# Designing a minibinder for a PTS EIIA domain

The target is a PTS EIIA type-1 domain-containing protein from *Lactiplantibacillus mudanjiangensis*.

Target sequence: MMKLFQRKHQLQLVAPVGGLVVDIRKSPVKTDAVGFGIEPMVGEIQAPLAGTVTQLSPQNVTIRGTHNCEVTVQLGQPEANVAFNAFSWNVAVGDHVDDSTLLANMDLNALHEANQATTITCIITNQQPSDFEIEKRGLVSQGGVIERCKIRA

Starting binder: DDEDALLDFLNFDNMDFDDYKLLKRARRVLRILQRRLKKVDSSDKEKRRTIRHQMIRVKRIIPYLEDEIDDDQ

Predicted starting complex, target first:
Amino acid sequence: MMKLFQRKHQLQLVAPVGGLVVDIRKSPVKTDAVGFGIEPMVGEIQAPLAGTVTQLSPQNVTIRGTHNCEVTVQLGQPEANVAFNAFSWNVAVGDHVDDSTLLANMDLNALHEANQATTITCIITNQQPSDFEIEKRGLVSQGGVIERCKIRA
Amino acid sequence: DDEDALLDFLNFDNMDFDDYKLLKRARRVLRILQRRLKKVDSSDKEKRRTIRHQMIRVKRIIPYLEDEIDDDQ
């Protein structure tokens, strides 16, 4: 019986940037949500999944993927006090994106000089910790699969 | 040797390692970059800036790796 291929729908999240995968609990975003952090080695941030941009703020974007899974990509620490636009978005609400779409540029050196966090936090909604499988740890390239999640509903 | 380690690290080549090996490589890469910075003419601002940016990026990951090793008990 070949039910496994038909009964499982896995959402794959890829690294939005090359860098070090970090535990979401050690990121500057205080959340109990499922997800991961990346400490970036470069400032060109791409989408961690295919989907549609549904919300955009100065420091985060929300992408709705398949099966109503939503991922919020938070740049740096919440409420960063960087007056010089250390973050620049290359997308708008309504845009379709995938893992080759540039979402944003982060000025990592400006953030460092301002003593602001550079960690990128990918927050996954509607997922349980038990649905969550880490595929890669350590230093990863952009586009490497980080997590596989079973889709609910 | 040193050049190979630097290029491998900055290009993310062969980086599927445990935290101990990654930390050891990150620390070595940082020392290599510090030596390069000392050898660059102080008037060559662009090359010095590039090296300092690379150092900052490596410096940011080291505390995370140290934390992971301490948590392993």

All structures and binding effects described here are computed, and none has been measured.

## Helix 3 and its neighbors

What happens when the binder takes N11G, R57N and D67E together? N11 grazes the target's S141, R57 lies against M41 and hydrogen-bonds to its backbone, and D67 forms a salt bridge with K26. The variant is predicted to bind worse, so the starting design remains the parent sequence. No reliable pose emerges, and the loss cannot be assigned to any one replacement.

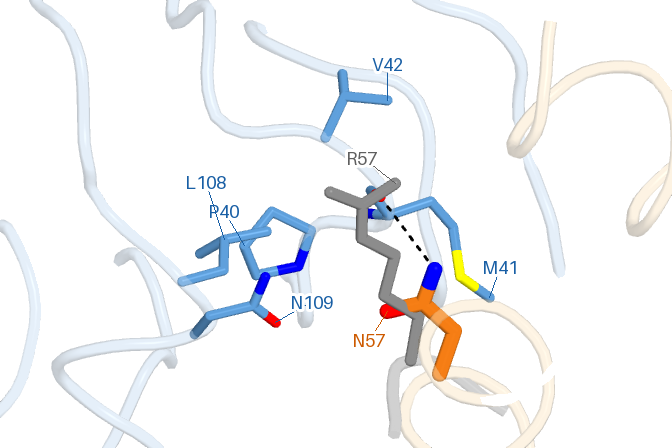
R57N near the target's M41 and N109, with the old side chain gray, the new one orange and target residues blue. Each close-up shows one of several predicted models, with close polar atoms joined by dashes; the description keeps to bonds found in a majority of the models.

How do L7R, I56Q and Y64H fare? L7 has no steady target contact, I56 rests on the target's H112, and Y64 covers L20, V22 and E39 while hydrogen-bonding to T119. Predicted affinity rises, and all three enter the parent sequence. R7 stays off the target, Q56 still meets H112, and H64 covers the same patch with a hydrogen bond to E39. The binder's R60 trades its E39 salt bridge for contact with H112. Histidine may suit this partly greasy, partly acidic patch, though its contribution is not isolated.

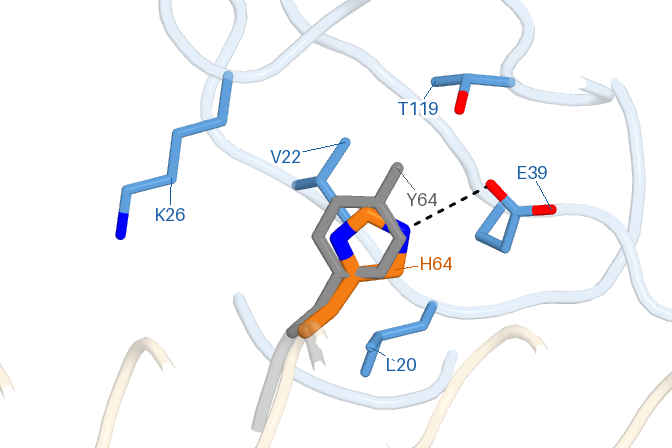
Y64H beside the target's L20, V22, E39 and T119.

What about E3D, L6V and H53Q? Only H53 engages the target, touching and hydrogen-bonding to N109. The predicted effect is strongly negative. Without a trustworthy pose, the cause could lie at N109 or within the binder's first helix.

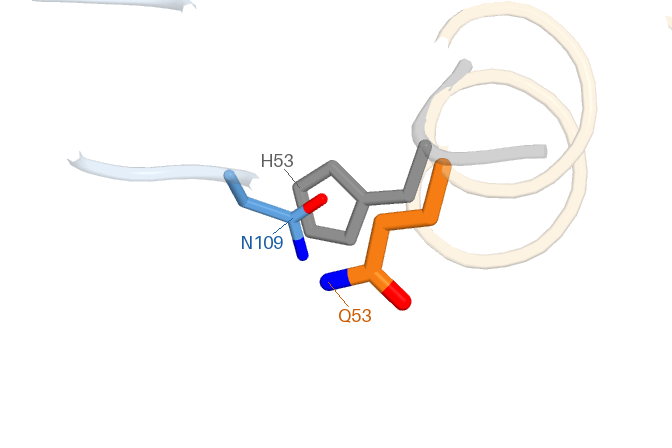
H53Q near the target's N109, with the variant laid onto the earlier design's pose.

Does the picture change if E3D and H53Q come with E68D instead? The binder's E68 only brushes the target's K26. This variant is predicted to bind worse than the parent sequence. D68 gains a salt bridge to K26, but Q53 leaves N109, and the binder's R57 and R60 lose hydrogen bonds to N109 and H112. Those losses may outweigh the new charge pair.

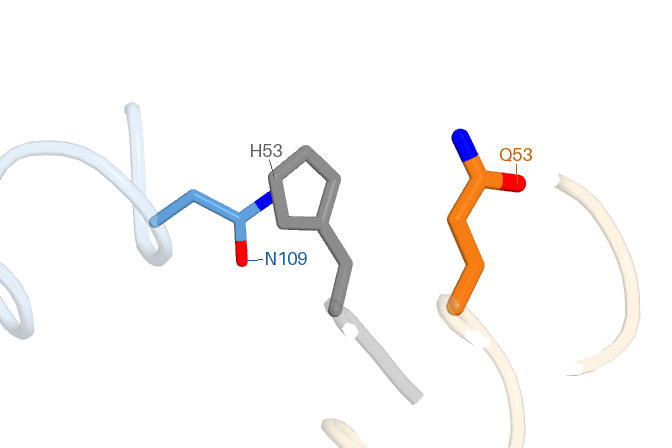
H53Q and the target's N109.

Suppose H53Q, at the N109 contact, is joined by F17M and V40T? The binder's F17 skims the target's R137, and V40 has no lasting contact. Predicted affinity falls. M17 and T40 sit clear of the target, Q53 hardly reaches N109, and the binder's Q56 and R57 slip off H112 and L108. New contacts with K26 apparently fail to compensate.

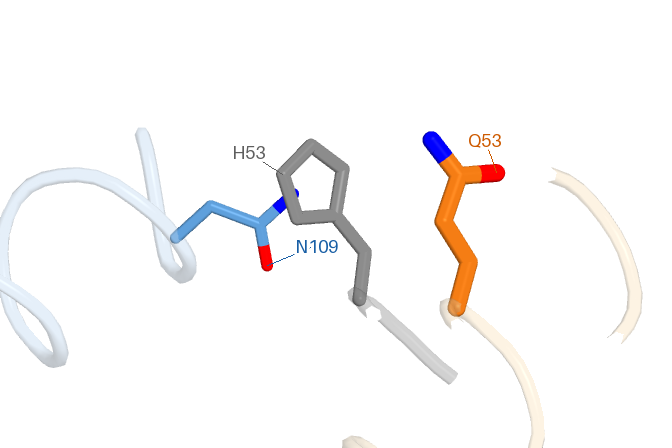
H53Q shown with the target's N109.

## The surface around the target's M41 and E39

What follows from combining N14T, H53Q and R57Y? N14 makes no steady contact, H53 bonds to the target's N109, and R57 touches M41 and L108 with hydrogen bonds to N109 and the M41 backbone. The design is predicted to bind better and becomes the parent sequence. T14 meets L139, Q53 only grazes N109, and Y57 lies across G19, P40 and M41. The binder's R60 regains its E39 salt bridge and bonds to the P40 backbone, giving up hydrogen bonds to H112 and Q116. A flat ring plausibly fits the surface that glycine and proline offer, although three replacements share this result.

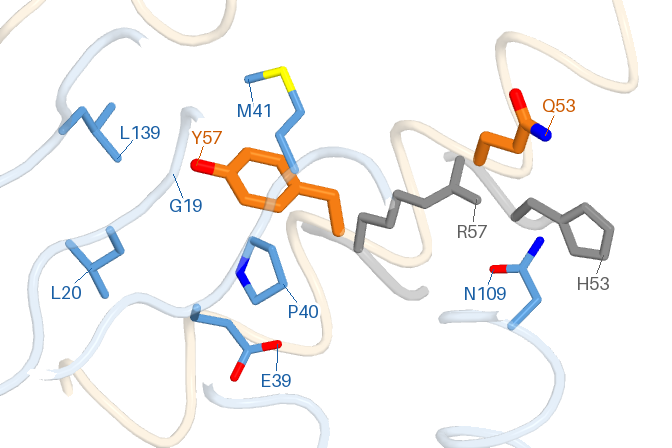
R57Y and H53Q with the target's G19, P40, M41 and N109.

Where do L10E, Q56H and Y57F lead? L10 lightly touches the target's M41, Q56 brushes N109 and H112, and Y57 covers G19, P40 and M41. Predicted affinity is about unchanged, and the parent sequence stays. E10 loses contact, H56 bonds to N109, and F57 extends the ring's contacts to E39 and L139, while R60 loses its hold on E39 and P40. Gains and losses may cancel, and the tyrosine hydroxyl seems dispensable in this combination.

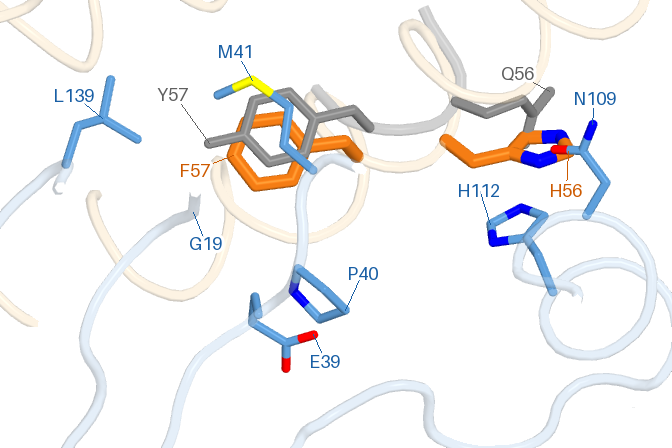
Y57F and Q56H among the target's G19, P40, M41, N109 and H112.

What does Y57L do alone, at that same patch of G19, P40 and M41? The variant is predicted to bind far worse, and it yields no dependable pose. Leucine is hydrophobic too, so greasiness seems insufficient here. The breadth and flatness of an aromatic ring probably matter.

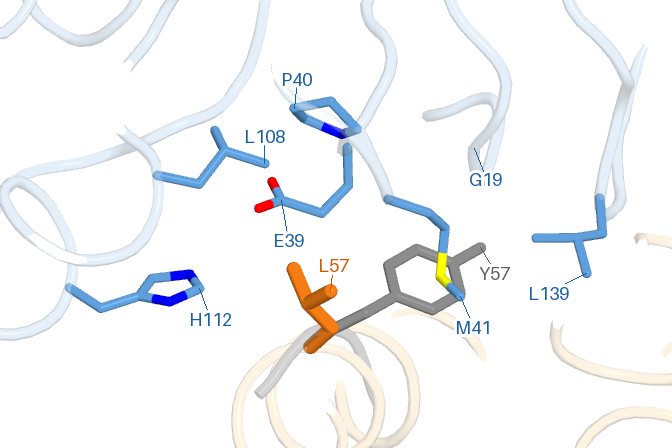
Y57L near the target's G19, P40 and M41.

How does the binder respond to R60H? R60 touches the target's L108, H112 and T118, forms a salt bridge with E39 and bonds to the P40 backbone. Predicted affinity falls sharply. H60 hydrogen-bonds to E39 and T118 and still meets H112, but the salt bridge and P40 bond are gone, and Y57 moves off G19. Shorter and mostly neutral, histidine likely cannot match arginine's reach and charge.

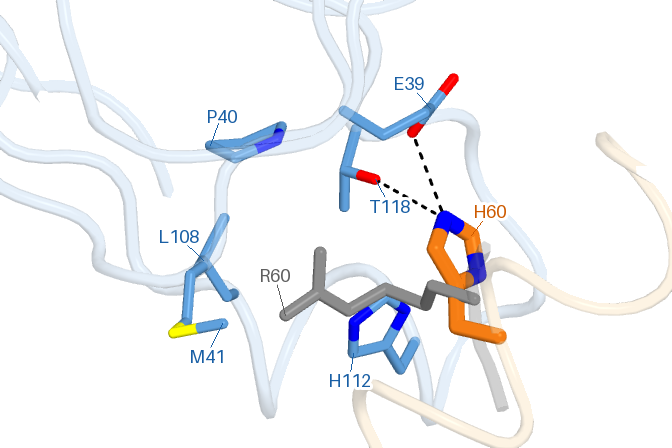
R60H beside the target's E39, P40, H112 and T118.

## The loop after helix 1 and the target's L20

What comes of the loop replacements F12I, D13N and M15Y? In this comparison, F12, D13 and M15 only skim the target's L139, S141 and K136, respectively. The predicted effect is neutral, and none is kept. I12 brushes L139, V140 and S141, while N13 and Y15 settle against S141 and K136. These closer contacts at the rim seem to add little overall.

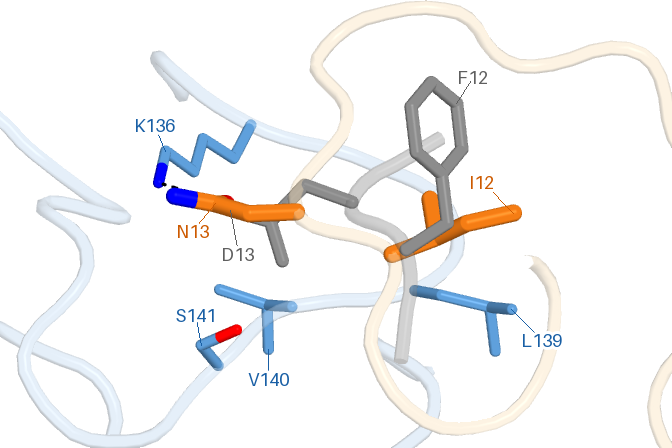
F12I and D13N near the target's L139, V140 and S141.

What is the effect of I61V, which removes one carbon from a side chain touching the target's L20 and E39? The binder is predicted to bind better, and V61 joins the parent sequence. Valine keeps the L20 contact and drops the one with E39. It may relieve crowding beside that acidic side chain, which the binder's R60 and H64 both engage.

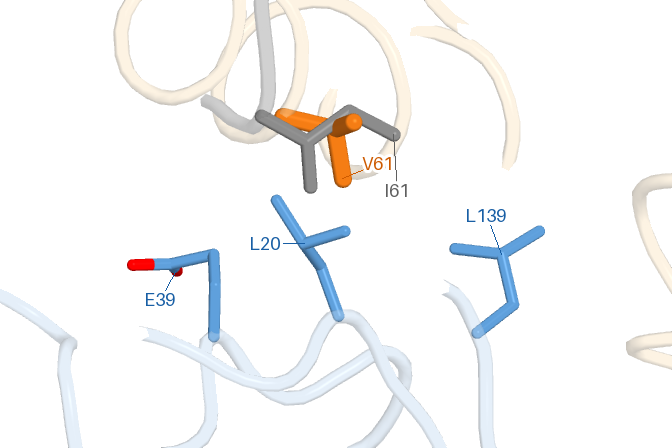
I61V with the target's L20, E39 and L139.

## Helices 1 and 2

What happens with A5P, L6V and D19N, at binder positions that have no steady target contact? Predicted affinity falls. The new residues also stay off the target, yet the binder's F12 loses G18, G19 and M41, while M15 picks up R137. Proline and valine are poorer helix formers than the residues they replace, so a disturbed helix 1 might displace the loop that follows.

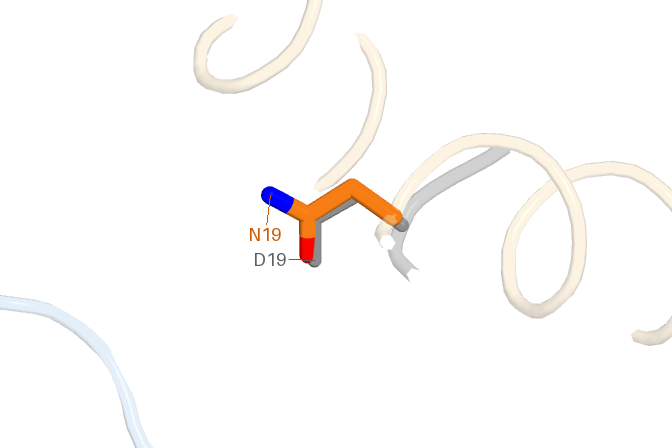
D19N, with no target residue close enough to draw.

And N11D alone, where the asparagine now has no stable target contact? The predicted effect is negative. D11 makes no contact either, but neighboring F12 comes away from the target's G19 and M41. An extra charge in this already acidic stretch may alter how F12 is presented.

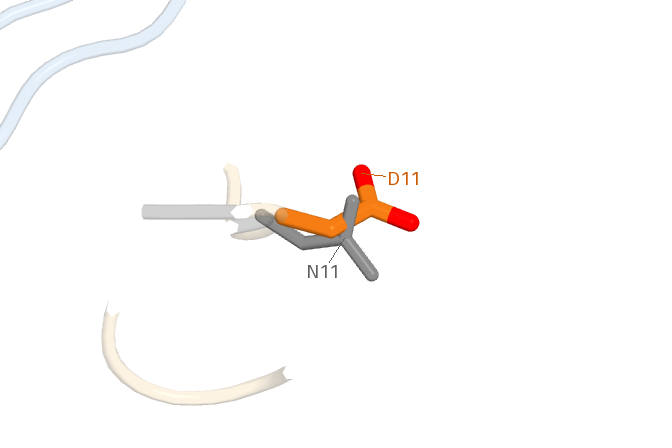
N11D, with no target residue in drawing range.

How do D1S, L6V and V29F turn out, given that none of the original residues holds the target? The variant is predicted to bind much worse. Its new side chains make no steady target contact, and the interface offers no explanation. A change in the binder's own packing is one possibility.

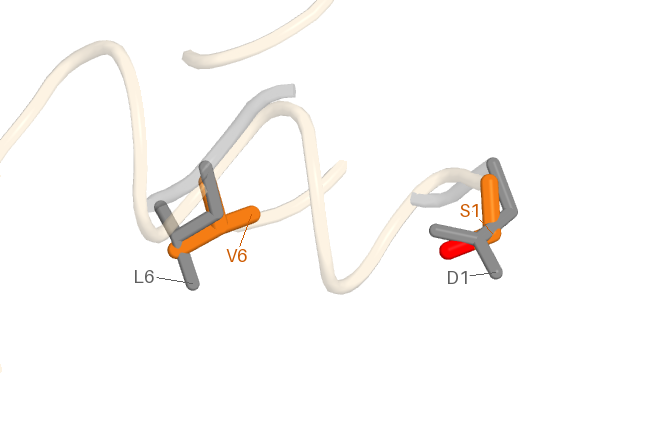
L6V and D1S, with no target residue near enough to show.

What does L6V, away from the interface, do by itself? Predicted affinity falls. V6 remains off the target, and the binder's distant H64 loses the hydrogen bond it makes to T119 in the parent sequence. Leucine may support the fold better than a shorter, beta-branched valine. This replacement could therefore have contributed to the earlier losses that included it.

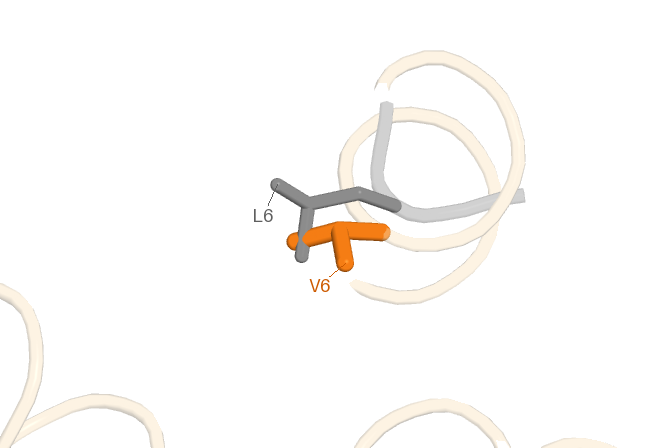
L6V, without any target residue close enough to draw.

What if L6V and N11D, both off the interface, accompany Y57R at the target's G19, P40 and M41? The predicted effect is strongly negative. R57 touches only M41, and R60 loses its E39 salt bridge and P40 bond, although the binder's F9 and V61 gain contact with M41. Losing the ring probably hurts, but the other two replacements are each unfavorable alone.

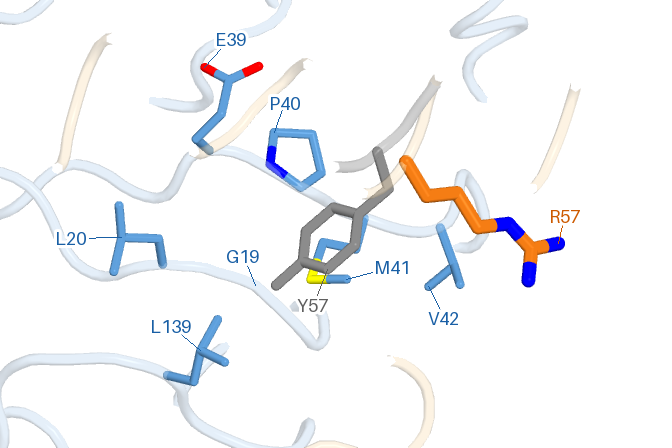
Y57R near the target's G19, P40 and M41.

Does R25K matter, keeping the positive charge at a helix 2 position with no steady target contact? The variant is predicted to bind worse. K25 stays clear of the target, but F12 again leaves G18, G19 and M41, while the binder's T14, F17 and E68 gain contacts with L139, G138 and K26. Arginine may help organize the binder, though the contacts do not show how.

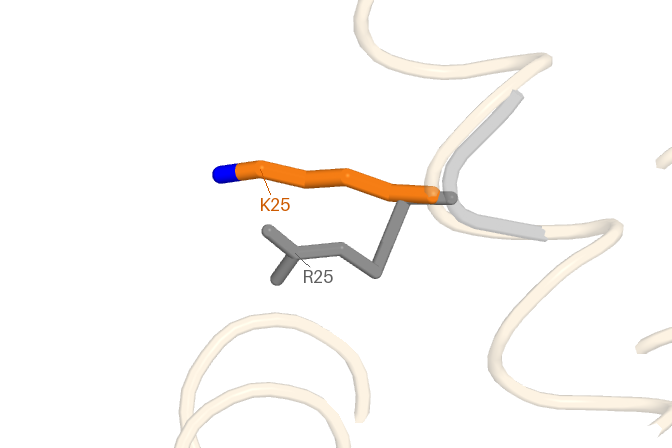
R25K, with no target residue nearby to draw.

## The loop and helix 3 together

What results from F12L, Q53H and Y57M? Here F12 spreads over the target's G18, G19, M41, L139, V140 and S141, Q53 grazes N109, and Y57 covers G19, P40 and M41. Predicted affinity drops steeply, and no convincing pose remains. Removing both rings around G19 and M41 is a likely cause, consistent with Y57L, though the replacements cannot be separated.

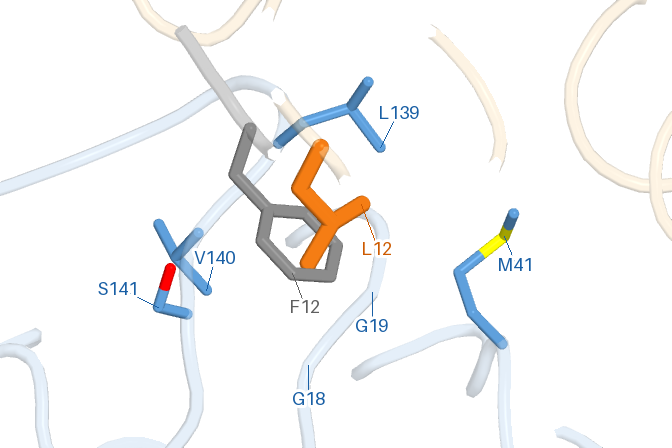
F12L beside the target's G18, G19, M41 and L139.

How do M15W, R60S and E68Y play out? M15 now has no steady contact, R60 pairs with the target's E39 and touches P40, L108, H112 and T118, and E68 skims D23 and K26. The design is predicted to bind far worse. The pose shifts: W15 lies on V21 and E135 through G138, Y68 reaches V21 and R137, S60 scarcely meets E39, and F12 loses G18, G19 and V140. As with R60H, new contacts seem unable to make up for the missing arginine.

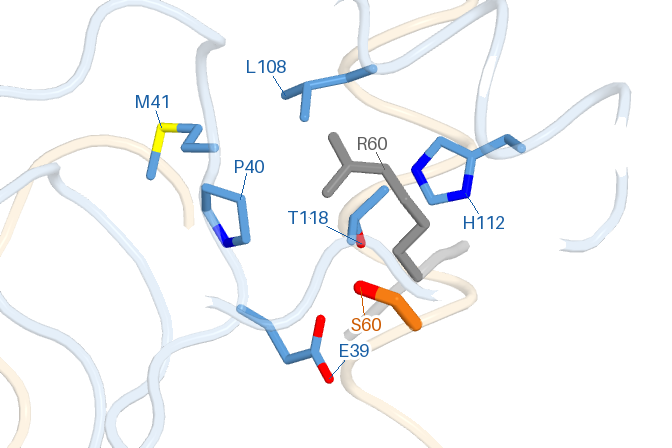
R60S with the target's E39, P40, H112 and T118.

## What this target wants

The best design carries L7R, N14T, H53Q, I56Q, R57Y, I61V and Y64H. It is predicted to bind far better than the starting binder, with a confidently modelled interface.

Final binder: DDEDALRDFLNFDTMDFDDYKLLKRARRVLRILQRRLKKVDSSDKEKRRTIRQQMQYVKRVIPHLEDEIDDDQ

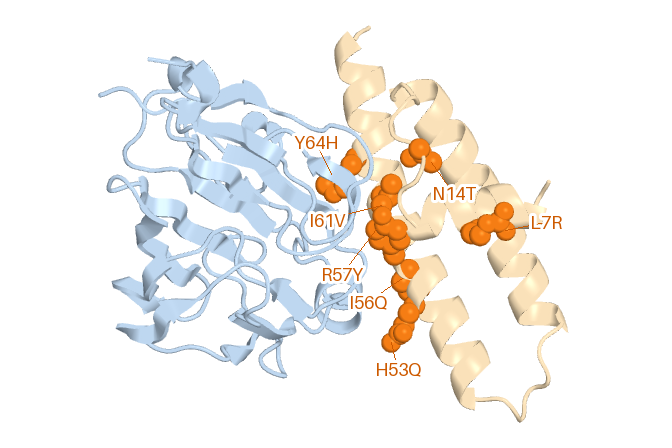
The final complex, with the target pale blue, the binder pale orange and side chains that differ from the start as orange spheres.

The predictions favor an aromatic ring at binder position 57, over the target's G19, P40 and M41, and arginine at 60, reaching E39 and the P40 backbone. They prefer valine to isoleucine at 61, against L20. H64 offers a polar ring to L20, V22, E39 and T119, although it was never tested alone. L65 adds hydrophobic contact with L20, and the acidic D67 and D71 pair with K26.

Alongside helix 3, the binder's F9, L10, F12 and L22 cover the target's hydrophobic M41 and L139. Several designs with lower predicted affinity pull F12 away from G19 and M41, though isoleucine there is tolerated in one combination. A hydrogen bond from position 53 to the target's N109 appears optional.

The predictions argue against giving up the ring at 57 or shortening the side chain at 60. They also disfavor L6V, N11D and R25K, mild replacements at positions that make no steady target contact but may help hold the binding surface in shape.